Designing a minibinder against ResA

The target, the thiol-disulfide oxidoreductase ResA from Flavobacteriaceae, offers a site where greasy tryptophan and isoleucine side chains lie among acids and lysines. A binder has to cover the hydrophobic patches while accommodating the charges beside them.

Target sequence: MKILIVFLLFITFAQAQQKSFSEAALNDVFLSENNKEITLSEVLQQYKGKTVFIDIWASWCKDCIVGMPKVQKLREKNPEIIFLFLSLDKEIDSWKHGIEKYGVGGENYFIPSGWKGPFCSSIDLDWIPRYMVINSEGEISLYKAIETNDKKLLKALK

Starting 63-residue binder: MEERARRLLERHGFPPDPLEEQFYAMRNRLRELLEQKGSVENFSPNDKEQLEDFLEIRDEYFQ

The two are predicted to dock like this:
Amino acid sequence: MKILIVFLLFITFAQAQQKSFSEAALNDVFLSENNKEITLSEVLQQYKGKTVFIDIWASWCKDCIVGMPKVQKLREKNPEIIFLFLSLDKEIDSWKHGIEKYGVGGENYFIPSGWKGPFCSSIDLDWIPRYMVINSEGEISLYKAIETNDKKLLKALK
Amino acid sequence: MEERARRLLERHGFPPDPLEEQFYAMRNRLRELLEQKGSVENFSPNDKEQLEDFLEIRDEYFQ
Repeated sequence: MKILIVFLLFITFAQAQQKSFSEAALNDVFLSENNKEITLSEVLQQYKGKTVFIDIWASWCKDCIVGMPKVQKLREKNPEIIFLFLSLDKEIDSWKHGIEKYGVGGENYFIPSGWKGPFCSSIDLDWIPRYMVINSEGEISLYKAIETNDKKLLKALK
Repeated sequence: MEERARRLLERHGFPPDPLEEQFYAMRNRLRELLEQKGSVENFSPNDKEQLEDFLEIRDEYFQ
């Protein structure tokens, strides 16, 4: 009886999901706005215990820029949530100009390893903008959304 | 000719993959947008532009 119940609970959790980042993704090295190298693991550790919204974008990406005002409105409505902006710009100067030009408020990092690097490969990144949510326990609670009004995304931010 | 298609695809946030792979990725994104929005009438102007660019590429390179 108890063994069967525990077995069903494990099956339920596996079906519900989710995924933590792979070791390769966690060790991928990002760049802060101050040009300091920092791994994804270290970035997430800074925000441990908080919900983190991730926006993977680039300054050359029209769809990302069109969506940015809506993302910033979400950020303003949710001051307790960390909004993490991870850029696939090719050059640091383009990235930093894009932050200023498009008003990208929040926590900004650059992904030097690019589309084929450990982080982007591990999340099956197929195009941007890509939204993800990490819950306060550090689990990926939303693996993929493409628009800020996605009901699954809004639910994950609650 | 291929350069135009690549510039259109890059503008819409697709990785620098072979053209065929980018084209099918764009189709999949449009399918996801349609599923979320219910019909093309609910597409934003930017989403409609993406659809038009997709159809142009399809007609020129894949049909």

All structures and outcomes here are computed predictions, with no binding measurements behind them. Each variant is compared with the parent sequence, the best design so far.

1. What does K37Y do in binder helix 2, where the lysine forms a salt bridge with target E147? Result: The variant is more likely to bind, by the model, and becomes the parent sequence. Y37 hydrogen-bonds to target N149, and binder H12 now packs against target D63. These gains apparently outweigh the lost ion pair.

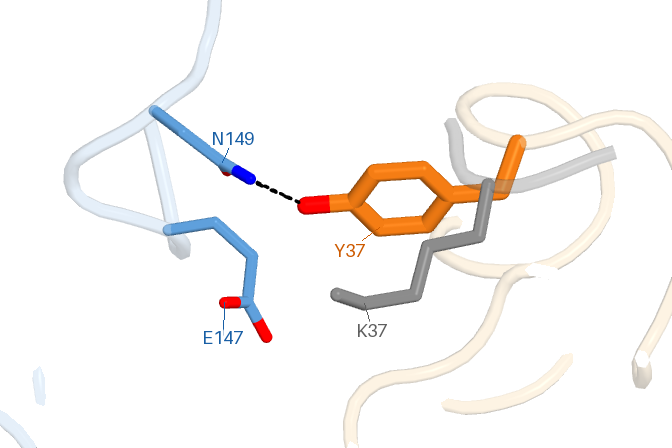
K37Y near target E147 and N149, with the old side chain gray, the new one orange and target residues blue. These views use one predicted model apiece and draw its polar contacts as dashes; some don't hold up in repeat predictions, and the text doesn't count them.

2. How do F14N, P15F and E49P fare together? Binder loop residues F14 and P15 rest on target W127 and W115, respectively, while E49 in helix 3 pairs with target K62. Result: The calculation strongly disfavors them and finds no reliable pose. Lost aromatic packing or a proline-distorted helix could be responsible.

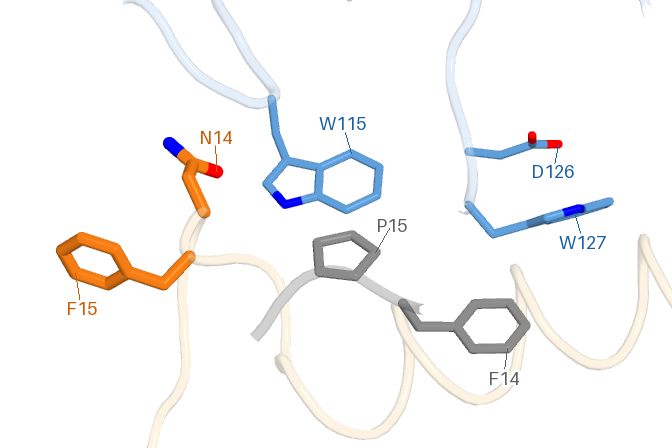
F14N and P15F overlaid on the parent pose, with target W115, D126 and W127.

3. What about G13F, E32D and D47A? The binder's loop glycine hydrogen-bonds to target I128, backbone to backbone. E32 in helix 2 touches target W127 and pairs with K144 near D126; D47 in helix 3 lies near target E147. Result: Binding is far less likely, by the model, and the pose is uncertain. Phenylalanine may crowd the backbone contact, though its effect is not isolated.

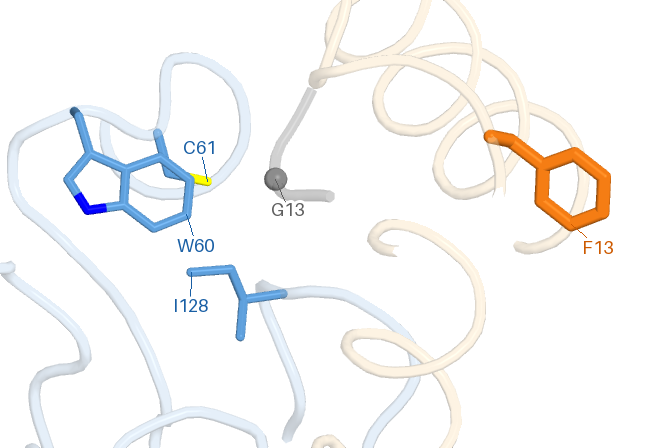
G13F overlaid on the parent pose, with target W60, C61 and I128.

4. What happens with R29P, E32D and L33V, all in binder helix 2? R29 pairs with target D63 and lies against W127, E32 pairs with target K144, and L33 touches target I146 and E147. Result: This combination is heavily disfavored by the calculation, with no dependable placement. All three side chains shorten, and proline may disrupt the helix.

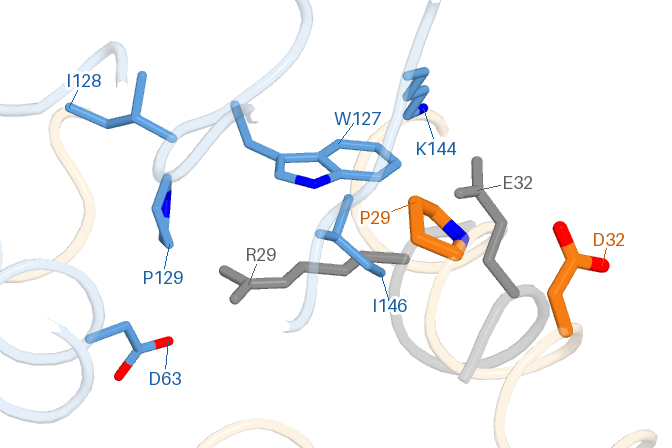
R29P and E32D overlaid on the parent pose, with target D63, W127, I128, K144 and I146.

5. How does D47E affect the binder acid beside target E147? Result: The calculation has no real preference, so the parent sequence stays. Binder Q50 gains a hydrogen bond to target D63, but E47 still sets acid against acid, probably preserving the repulsion.

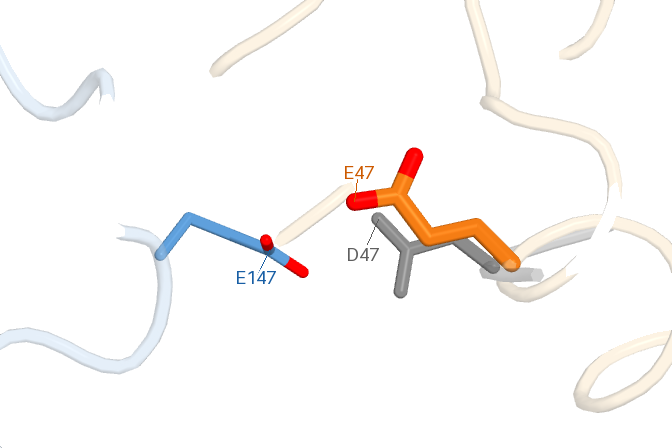
D47E beside target E147.

6. What follows from N46H in binder helix 3, where asparagine hydrogen-bonds to target D63 and touches V66? Result: The model makes this variant less likely to bind. H46 keeps the V66 contact but loses the hydrogen bond, which may explain the cost in this background.

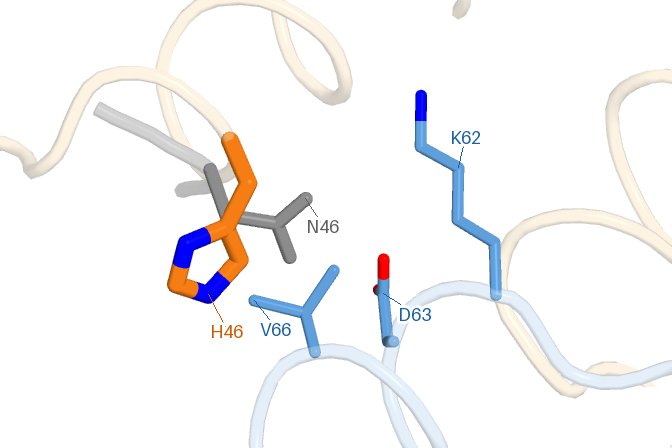
N46H with target K62, D63 and V66.

7. What if D47K reverses the binder's charge near target E147? Result: It is disfavored by the calculation. K47 hardly reaches E147 and forms no salt bridge, suggesting that opposite charge is not enough without suitable geometry.

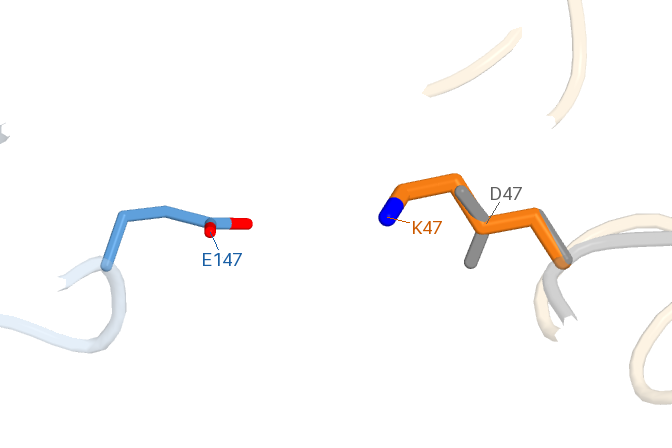
D47K and target E147, with the old binder overlaid on the new pose.

8. What comes of E32Q, neutralizing the binder glutamate that touches target W127 and sits near K144 and D126? Result: Predicted binding is essentially unchanged, and the parent sequence is kept. Q32 still rests on W127. Losing the attraction to K144 may balance relief from the repulsion by D126.

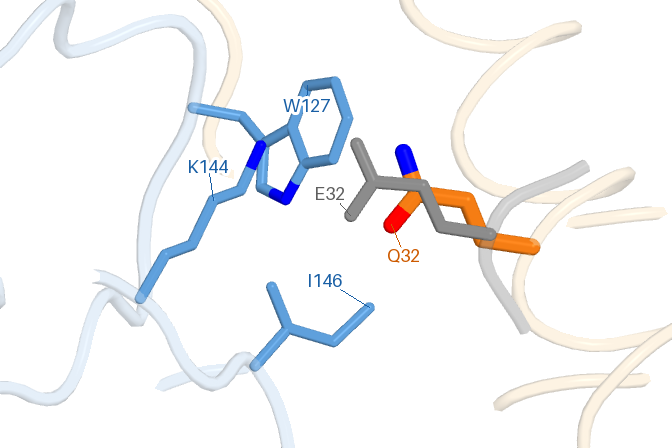
E32Q with target W127, K144 and I146.

9. How do G13V, A25Y and R29K combine? Binder G13 bonds to the target's I128 backbone, A25 in helix 2 grazes target W127, and R29 contacts target D63 and W127. Result: The variant is much less likely to bind, by the model, and has no convincing pose. Added bulk or the loss of arginine's flat, hydrogen-bonding tip could be the cause.

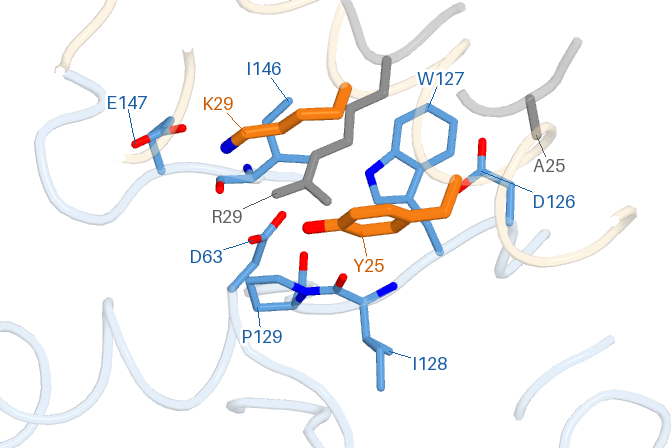
R29K and A25Y overlaid on the parent pose, with target residues including D63, W127 and I128.

10. What does F14H do to the binder ring lying against target W127? Result: The calculation disfavors it sharply and cannot place the binder reliably. Histidine is aromatic but smaller and more polar, so this spot probably needs a hydrophobic ring, consistent with the earlier variant containing F14N.

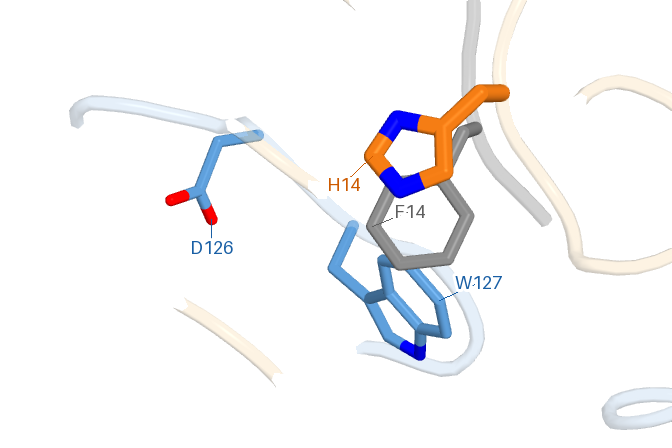
F14H with target D126 and W127.

11. And D47T, replacing the binder acid near target E147 with a small, neutral side chain? Result: Binding becomes far more likely, by the model, and this is the new parent sequence. T47 hydrogen-bonds to E147, plausibly turning repulsion into attraction. Binder R29, Q36 and N46 gain contacts with target I146, D150 and K62, respectively, while binder E10 leaves target W60.

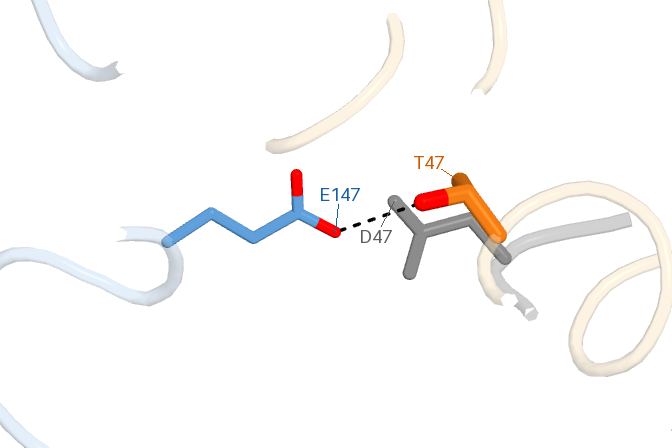
D47T beside target E147.

12. What about G13A, R29K and E32D? Binder G13 and R29 both bond to the target's I128 backbone, R29 also contacts target D63, W127 and I146, and E32 pairs with target K144. Result: The calculation strongly disfavors the set, yielding no trustworthy pose. Even conservative changes may upset a close fit, but none can be singled out.

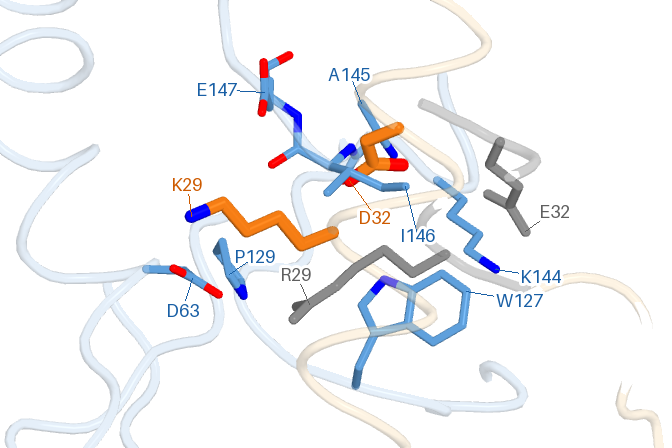
R29K and E32D overlaid on the parent pose, with target residues including D63, W127, K144 and I146.

13. How does L33I fare where the binder's leucine meets target I146 and E147? Result: By the model, it is far less likely to bind. I33 touches only I146, and binder N46 loses its bond to target K62, though binder Q50 gains one to target D63. Branching nearer the backbone probably fits poorly, as it may have with L33V.

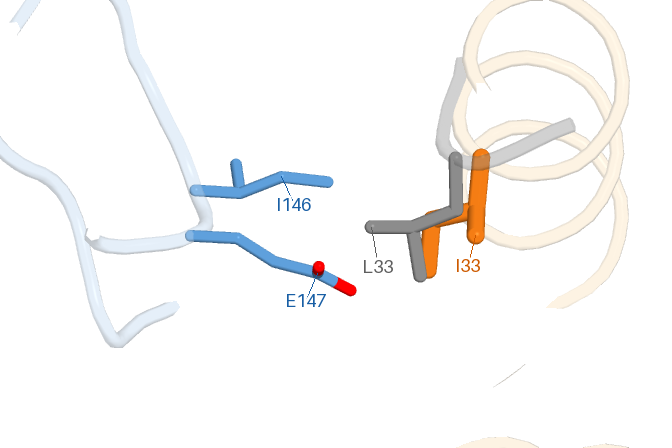
L33I with target I146 and E147.

14. What is the effect of R29S, at the binder arginine contacting target D63, W127, I128 and I146? Result: It is greatly disfavored by the calculation, and no credible pose emerges. Serine presumably lacks the reach and charge to replace arginine's combined packing and polar bonds.

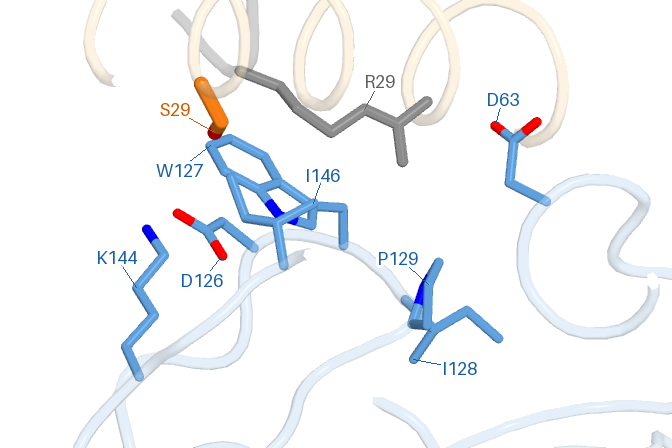
R29S overlaid on the parent pose, with target residues including D63, W127, I128 and I146.

15. What do E35A, Y37N and Q50L do? In the binder, E35 in helix 2 has no lasting target contact, Y37 now hydrogen-bonds to target E147 and N149, and Q50 in helix 3 touches target D63. Result: The model rates binding less likely. N37 keeps only the E147 bond, A35 and L50 make no stable contact, and binder T47 and Q36 lose their bonds to target E147 and N149. This thinner network may explain the decline.

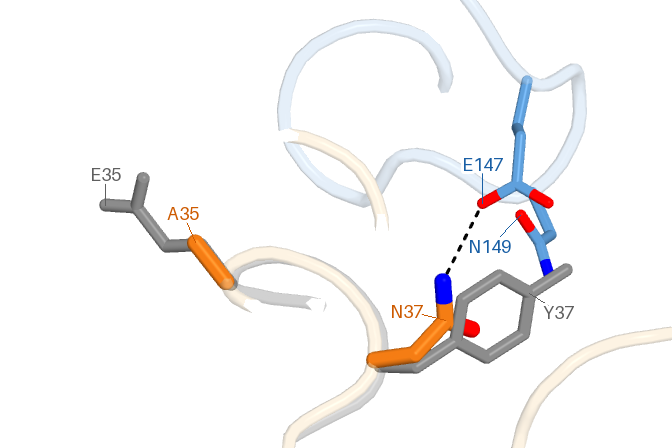
Y37N and E35A with target E147 and N149.

16. How do P18S, E32Q and N46H work together? Binder loop residue P18 has no regular target contact, E32 touches target W127 and pairs with K144, and N46 bonds to target K62 and D63 while touching V66. Result: The variant is favored by the calculation and carried forward. S18 stays clear of the target, Q32 packs against target I146, and H46 touches D63 and V66, this time hydrogen-bonding to D63. Earlier, E32Q alone was neutral and N46H unfavorable, so the T47 background may matter; no single change can take the credit.

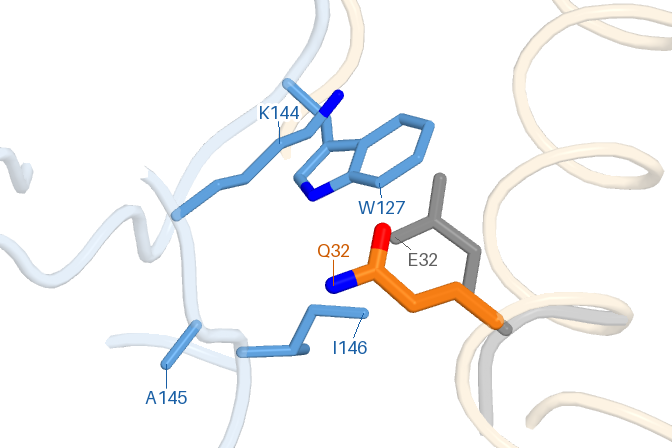
E32Q with target W127, K144, A145 and I146.

The best design carries P18S, E32Q, K37Y, N46H and D47T. By the model, it is far more likely to bind than the starting design, and its predicted interface is confident.

Final sequence: MEERARRLLERHGFPPDSLEEQFYAMRNRLRQLLEQYGSVENFSPHTKEQLEDFLEIRDEYFQ

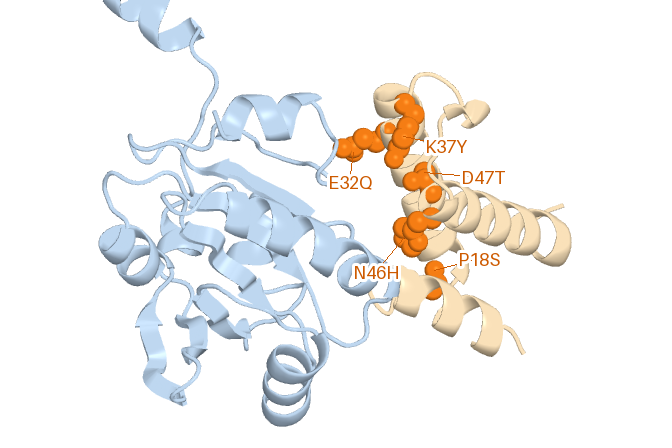
The final complex, with the target pale blue, the binder pale orange and changed side chains as orange spheres.

The predictions favor a binder with hydrophobic F14 against target W127, leucine at 33 against target I146 and E147, and arginine at 29 linking target D63, W127, I128 and I146. Near target E147 and N149, they favor neutral hydrogen-bond donors, tyrosine at binder position 37 and threonine at 47. Binder positions 32 and 46 accept glutamine and histidine, with a benefit seen only in combination.

The calculations argue against an acid or lysine at binder position 47, a polar residue at 14, isoleucine at 33 and a short side chain at 29. Keeping binder G13 against the target's I128 backbone and P15 against target W115 also looks prudent, although their replacements appear only alongside other changes.